Engineer: Which surface of the target does the binder cover?

Analyst: The target is bacterial holo-[acyl-carrier-protein] synthase. The starting nanobody covers a mostly helical face and a nearby loop, where arginines surround a hydrophobic patch. All structures and outcomes here are computed, not measured.

Engineer: The target sequence is: MIAGIGIDIVDIARIEALLNRYGMRFLRRILSAEEISFCAGRHDAASCVAGRFAVKEAAFKALSMGRSSGIAFKDIVVDAAGGAPRLTLAGRALARASGLGVSRSLVSISHDHGCAVAIVILETA

The starting binder is: QVQLVESGGGLAKPGGSLRLSCVATGTISGILFMGWYRQAPGKDRELVAEIDDDGDTKYADSVKGRFTISRDDAKNAVYLQMSDLKSEDTAVYYCNILLLQGTGFGSGLLDYWGQGTRVTVSS

The predicted pose of the binder on its target:
């Protein structure tokens, strides 16, 4: 059964502008150290970051979490070490998912026309 | 939504001082960066100073040692103390904030700009 679904679209040029303005200080607020390392080694770093940001936004929507929840974007981590992206939830995001009975998280990311799009699906057993 | 109110601009003599203030009002959480930018006539807008939510600062080379940025999170305010003013500091100064909000709806990155406050340094 689906407990939640979220989709988000992110302008890659906007992410690139933020990277140019703020650099690592911006990245440390939204990405885990592992995510930063993964994206920093790529020639398409702004696209990589935009995709991860879209996933985190989509996950917040799927979890139905409000703007004042105090959630760190780093509570939602994208792991691509095995090729396909996977989600790891921590902190308040994990607590919310557990309260919803979530047993499996699915994610897909696409890039086209200067945008990154992500979908997150949360399933119960 | 969010409104930025700037004050403290005006006329100064070379070597003088001014203090700019910017207060953010409205529904606000998750201010990552607060900063001051300036734009002189015929030039591009440039960063003057910025401060993050840990208190780490960044300054343009042209103002290092003369300007000091600070923030007051209880008031959602950012300040720019300008000392040893020079004619090349003449510009419109803009307050900027970047919010990072986990909303569950809409964009989580929200970039707001003030309308600007004029600083004129002349003998």

Numbering is sequential along each chain, with no antibody scheme, and mutations are always in the binder.

The first step is D56N+N96D+Q101S+G102F. Asp56 has no steady contact, Asn96 hydrogen-bonds to target Arg21 and Tyr22, Gln101 grazes target Glu57 and Phe73, and Gly102 bonds backbone to backbone with target Arg67. Does the hold change?

Analyst: Not really; the prediction is about the same. Asp96 forms a salt bridge with target Arg21, and Phe102 packs against target Phe60, Phe73 and their neighbours. Losing contacts with target Arg67 and Phe26 may offset that. The starting binder remains the working design.

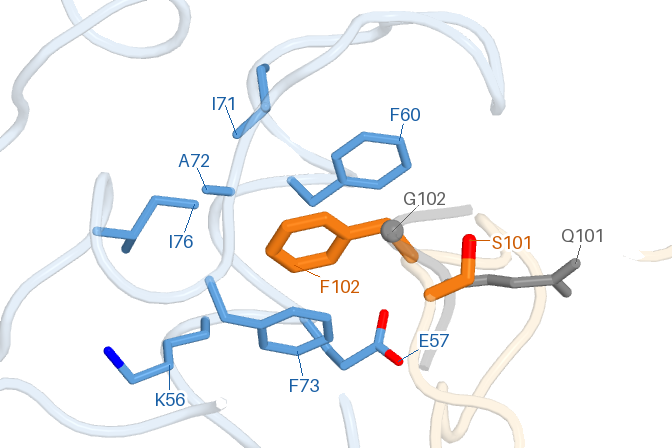
G102F and Q101S near target Glu57, Phe60 and Phe73, with old side chains gray, new ones orange and target residues blue. Only one of the repeated predictions is pictured each time, with dashes for its possible hydrogen bonds; the text counts only contacts that most of the models share.

Engineer: Leu32 packs against target Arg29, and Asp53 makes a salt bridge with it. Would L32F+D53Y hurt the grip?

Analyst: No, predicted binding holds steady, and neither is kept. Phe32 extends to target Ile30 and Phe73, while Tyr53 bonds to the backbone of target Arg28 and Arg29. These gains may just repay the lost charge pair.

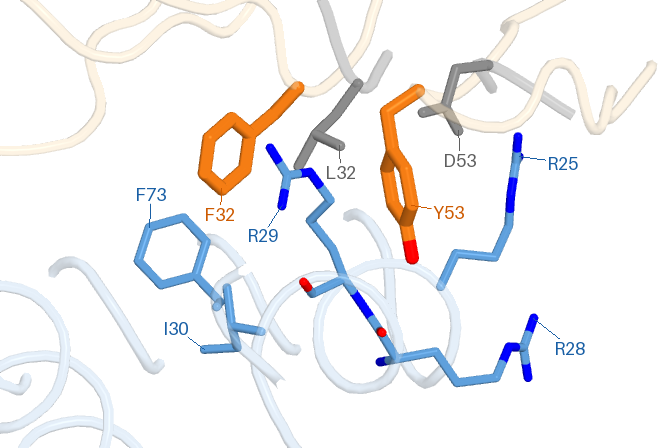
L32F and D53Y near target Arg28, Arg29, Ile30 and Phe73.

Engineer: Besides Asp53's salt bridge, Phe105 brushes target Lys61 and Gly108's backbone bonds to target Glu57. True or false: D53F+F105A+G108D binds less well than the working design.

Analyst: False; it is predicted to bind about as well, so nothing carries forward. The pose shifts, Phe53 of the binder rests on target Arg29, and Ser107 takes over bonding to target Glu57. The contacts seem to be traded evenly.

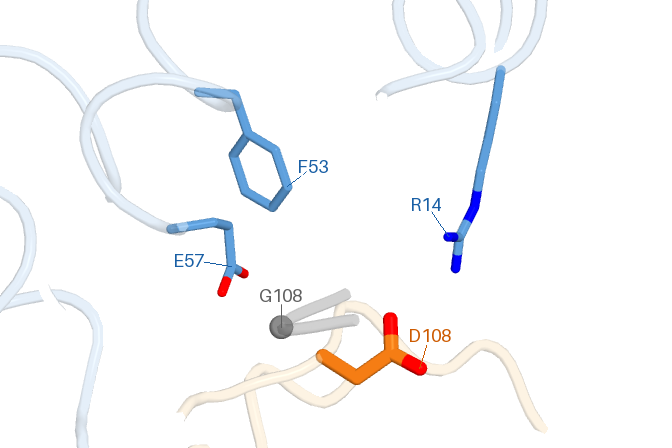
G108D near target Arg14, Phe53 and Glu57.

Engineer: Asp52 skims target Arg25. Leu109 sits against target Leu18, Phe26 and Phe53, its backbone bonded to target Arg14. Would you expect D52M+L109F to destabilise the complex?

Analyst: No, the modelled complex is stabilised, and both enter the working design. Met52 packs along target Arg25 and Arg29, whose long stems offer nonpolar surface. Phe109 keeps leucine's contacts and reaches target Ile30, plausibly filling the patch better. Either could be responsible.

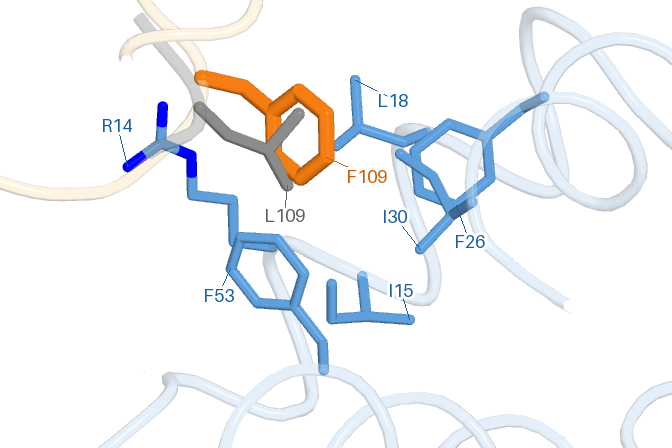
L109F among target Leu18, Phe26, Ile30 and Phe53.

Engineer: Leu98 lies against target Leu18 and Tyr22, and Leu100 against target Phe73. Characterise the outcome of L98P+L100S.

Analyst: Impaired binding is predicted, so both leucines stay. The pose shifts, Pro98 leaves target Leu18, and Ser100 only grazes target Arg14. Lost hydrophobic cover is a likely cause, and proline may also distort CDR3.

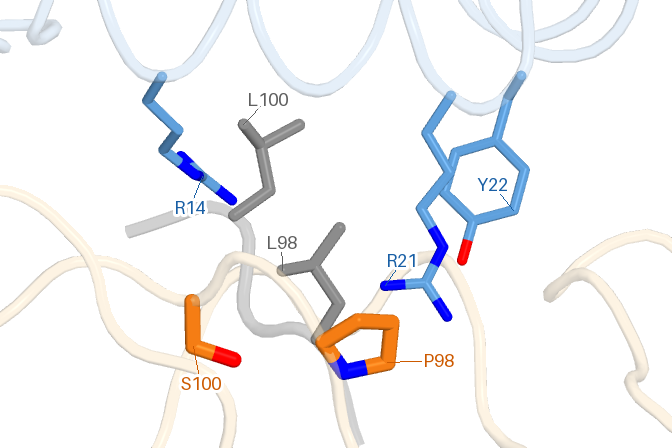
L98P and L100S near target Arg14, Arg21 and Tyr22, with the old binder laid onto the new pose.

Engineer: Gly102 now has no steady partner. Does G102R retain, exceed or fall short of the working design's binding?

Analyst: It retains it in the prediction and is not adopted. Arg102 pairs with target Glu57 and packs on target Phe60. Shedding water and ordering a long side chain may cost as much as that earns.

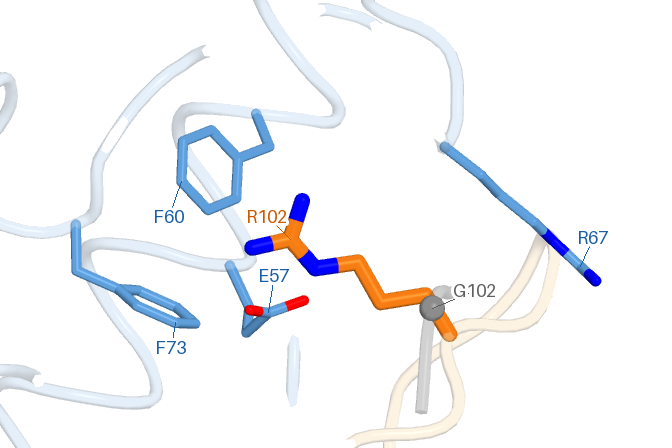
G102R near target Glu57 and Phe60, with the old binder laid onto the new pose.

Engineer: Gly30, in CDR1, also lacks a steady contact. If we swap in G30L, does the binder hold on differently?

Analyst: Yes, it is predicted to hold better, and Leu30 is kept. It only brushes target Arg29 and Phe73, while Phe109 gains target Ile15. Those contacts explain little; replacing glycine may steady the loop.

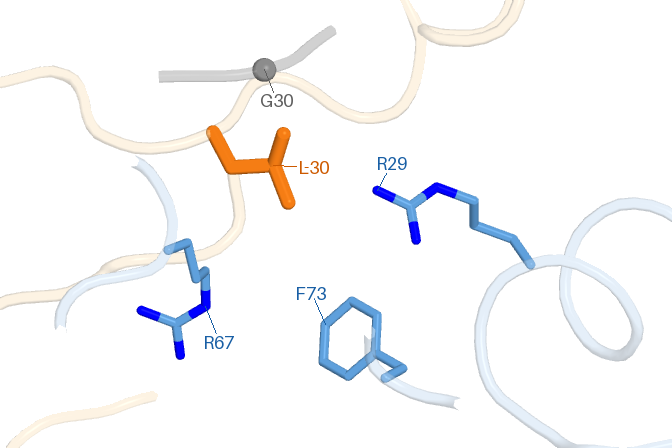
G30L near target Arg29, Arg67 and Phe73.

Engineer: Ser107 hydrogen-bonds to target Asp8 and leans on target Glu57. Would S107A weaken the grip?

Analyst: No, computed binding stays level, although Ala107 has no steady contact. The serine's bond seems to add little in this version of the loop. Ser107 remains.

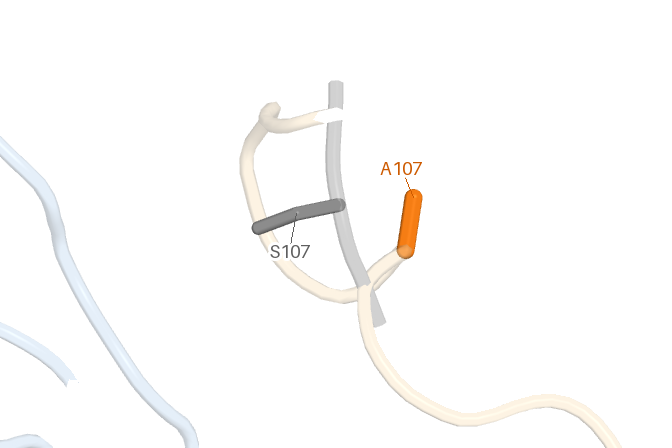
S107A, with the old binder laid onto the new pose and no target residue close enough to draw.

Engineer: Phe105 grazes target Asp8 and Lys61, while Phe109 nestles among target Ile15, Leu18, Phe26 and Phe53. True or false: F105W+F109R falls behind the working design.

Analyst: True, it is predicted to bind less well and is dropped. Arg109 makes no steady contact, probably because a positive charge suits neither the hydrophobic patch nor nearby target Arg14. Trp105 moves onto target Leu18 and Phe53, apparently without making up the loss.

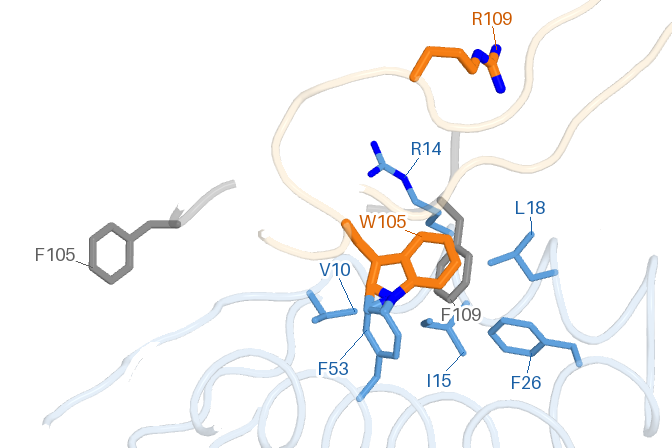
F105W and F109R near target Val10, Arg14, Leu18 and Phe53, with the old binder laid onto the new pose.

Engineer: Leu30 lightly touches target Arg29 and Phe73, Gly102 skims target Arg67, and Phe109 occupies its patch. Would L30M+G102D+F109Y destabilise the complex?

Analyst: Yes, the model suggests so, and none is kept. Asp102 bonds to the backbone of target Arg67 and Ser68, and Met30 stays peripheral. Tyr109 bonds to target Arg14 but loses target Ile15 and Phe26. Its hydroxyl may draw the ring out of the patch, though the other mutations could share the blame.

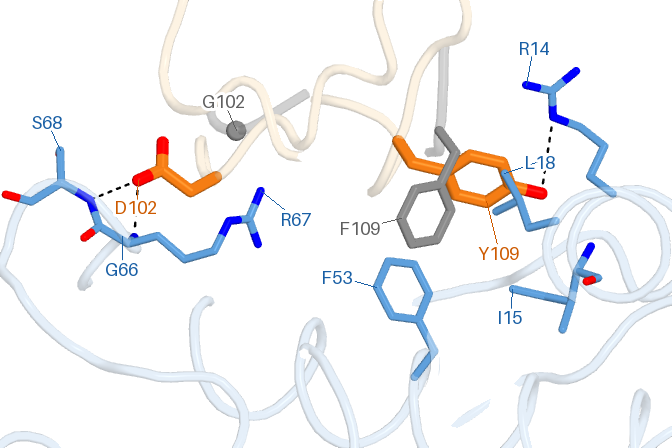
F109Y and G102D near target Arg14, Leu18, Phe53, Arg67 and Ser68.

Engineer: Ser29 grazes target Arg67, Phe33 packs against target Tyr22 and Arg25, and Phe105 skims target Asp8 and Lys61. How would you characterise S29D+F33I+F105L?

Analyst: Predicted binding improves, and all three carry forward. Asp29 forms a salt bridge with target Arg67, while Ile33 keeps only target Tyr22. Leu105 bonds backbone to backbone with target Ile9, in a strand, and also bonds to target Lys61. The charge pair and the strand anchor could each help.

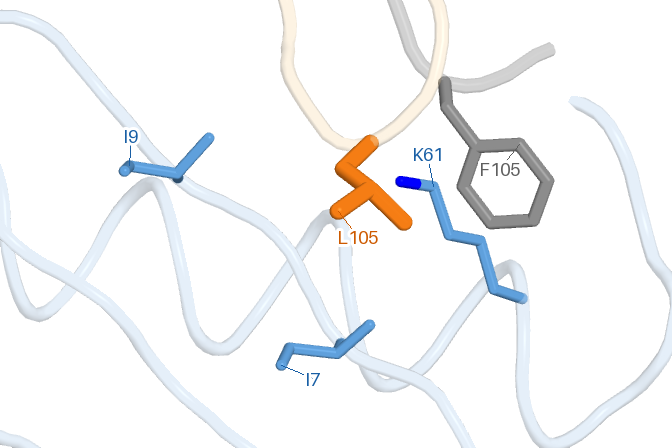
F105L near target Ile7, Ile9 and Lys61, with the old binder laid onto the new pose.

Engineer: Asp29 and Asp53 pair with target Arg67 and Arg29 respectively, Leu98 covers target Leu18 and Tyr22, and Phe109 fills the patch. Does D29E+D53Y+L98M+F109Q retain, exceed or fall short of the working design?

Analyst: It falls far short in the prediction and is discarded. No reliable pose emerges, so there are no contacts to interpret. Polar glutamine at 109 is a reasonable suspect, given the earlier arginine and tyrosine variants, but it is not isolated.

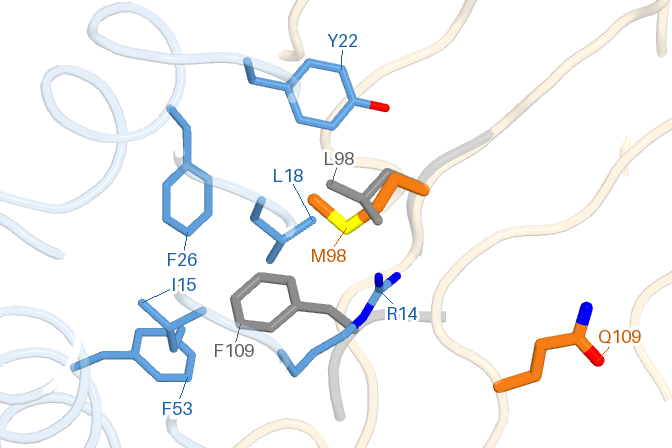
F109Q and L98M near target Leu18, Tyr22, Phe26 and Phe53, with the variant laid onto the earlier design's pose.

Engineer: Gly102 brushes target Arg67, Gly104 target Lys61, and Gly106 target Asp8, Ile9 and Lys61. Gly108 has no steady partner. Does G102R+G104P+G106A+G108I change the hold?

Analyst: Yes, the predicted hold is better, and all four are adopted. Arg102 pairs with target Glu57, Pro104's backbone bonds to target Lys61, and Ala106 packs on target Ile9. Ile108 makes no steady contact. G102R alone changed little earlier, so the gain may come from a stiffer CDR3 with less freedom to lose on binding.

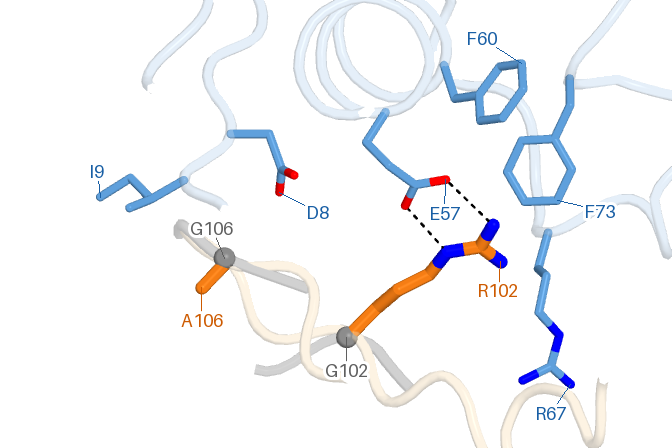
G102R and G106A near target Asp8, Ile9, Glu57 and Phe60.

Engineer: Leu99 has no steady contact, and Arg102 has that salt bridge to target Glu57. Would L99V+R102H hurt the grip?

Analyst: No, it is expected to improve it, and both join the working design. His102 hydrogen-bonds to target Glu57 and packs against target Arg67, and Leu100 regains target Phe73. A compact, largely neutral ring may sit more easily beside an arginine. Val99 still lacks contacts but could shape the loop.

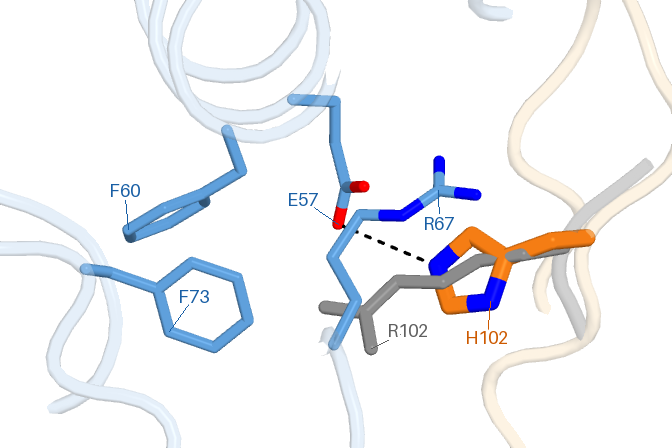
R102H near target Glu57, Phe60, Arg67 and Phe73.

Engineer: Leu30 now grazes target Ser68, Ser69, Ile71 and Phe73. True or false: L30Y binds less well.

Analyst: False; the prediction is about equal, so Leu30 stays. Tyr30 packs against that target loop and bonds to Ile71's backbone there, but binder Leu32 loses target Arg29, which may cancel the benefit.

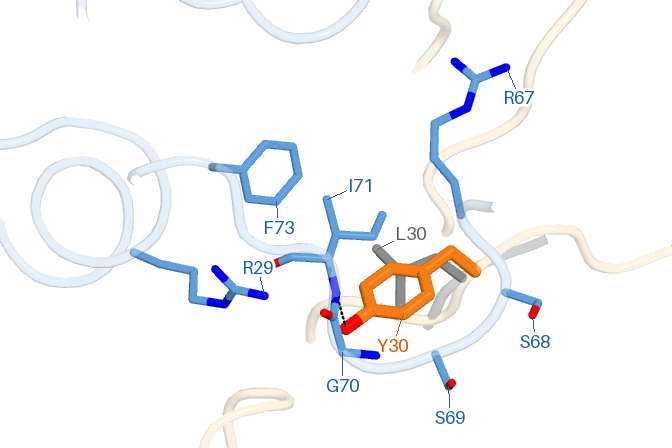
L30Y near target Ser68, Ser69, Ile71 and Phe73.

Engineer: Ile33 rests on target Tyr22, Lys58 on target Arg25 and Ala106 on target Ile9. Would you expect I33A+K58Q+A106R to destabilise the complex?

Analyst: Yes, the computed complex is less stable, and the set is rejected. Ala33 and Arg106 keep the same partners, Gln58 bonds to target Arg25, and Met52 loses target Arg29. The contacts give no clear cause; alanine may cover the tyrosine less fully.

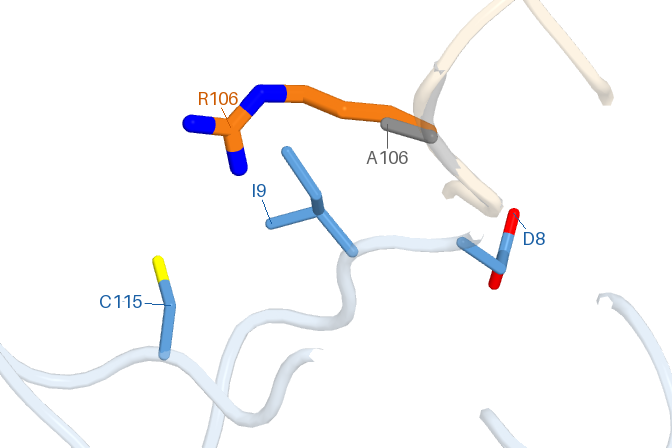
A106R near target Asp8, Ile9 and Cys115.

Engineer: Asp56 pairs with target Arg25, and Asp111 with target Arg14 and Arg21. Leu105 and Ser107 bond to the backbone of target Ile9, and Ser107 also contacts target Asp8 and Glu57. Characterise D56N+L105Y+S107T+D111E.

Analyst: Predicted binding is severely impaired, so none is kept. Tyr105 and Thr107 preserve the strand bonds, but Asn56 only hydrogen-bonds to target Arg25, Glu111 loses target Arg14, and Leu100 loses target Phe73. Two missing salt bridges may contribute, though they may not explain so large a drop.

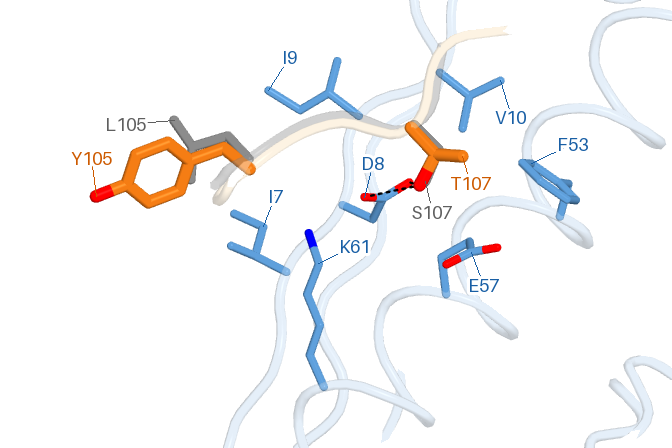
S107T and L105Y near target Ile7, Asp8, Ile9 and Glu57.

Engineer: His102 touches target Glu57 and Arg67, and Ser107 lies along target Asp8 and Ile9. Does H102K+S107Y match, exceed or fall short of the working design?

Analyst: It is predicted to fall far short and is left out. Lys102 has no steady contact. Tyr107 lies against target Glu57, Lys61 and Arg67, and the backbone bonds from binder positions 104, 105 and 107 disappear. Alanine at 107 was tolerated in the earlier loop, so tyrosine's bulk may be prying CDR3 off the strand.

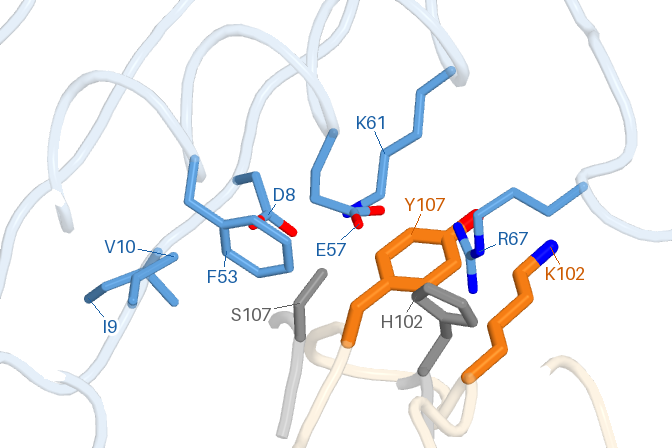
S107Y and H102K near target Asp8, Ile9, Glu57, Lys61 and Arg67.

Engineer: Which design comes out best overall?

Analyst: The working design after L99V+R102H. It is predicted to bind far better than the start, with a confidently modelled interface, and carries S29D+G30L+F33I+D52M+L99V+G102H+G104P+F105L+G106A+G108I+L109F.

Its sequence is: QVQLVESGGGLAKPGGSLRLSCVATGTIDLILIMGWYRQAPGKDRELVAEIMDDGDTKYADSVKGRFTISRDDAKNAVYLQMSDLKSEDTAVYYCNILVLQHTPLASIFLDYWGQGTRVTVSS

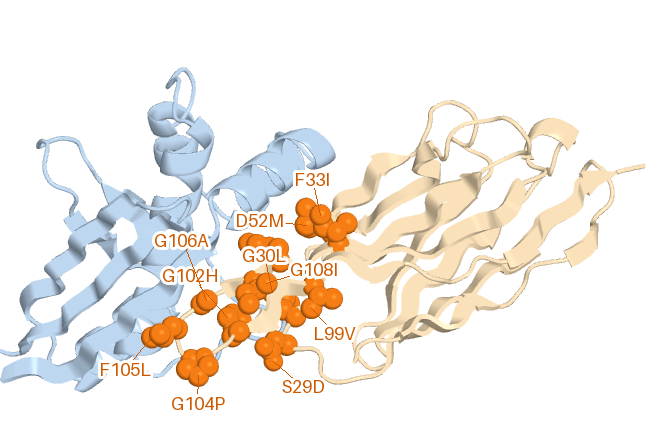
The final complex, with the target pale blue, the binder pale orange and side chains that differ from the start as orange spheres.

Engineer: What does this target want from a binder?

Analyst: The predictions favor hydrophobic cover at the centre: Phe109 against target Ile15, Leu18, Phe26 and Phe53, supported by Leu98 and Leu100, with Ile33 on target Tyr22. Around it they favor acidic binder residues, with Glu50 and Asp56 at target Arg25, Asp53 at target Arg29, and Asp111 at target Arg14 and Arg21. Met52 lies along the arginine stems.

They also favor fewer glycines, a small residue at 107 so CDR3 can bond along target Asp8 and Ile9, and His102 beside target Glu57. They disfavor polar or charged groups at 109, bulk at 107, and giving up the leucines at 98 and 100 together. Most of this is inferred from combined mutations, since only G30L improves the prediction as a single change.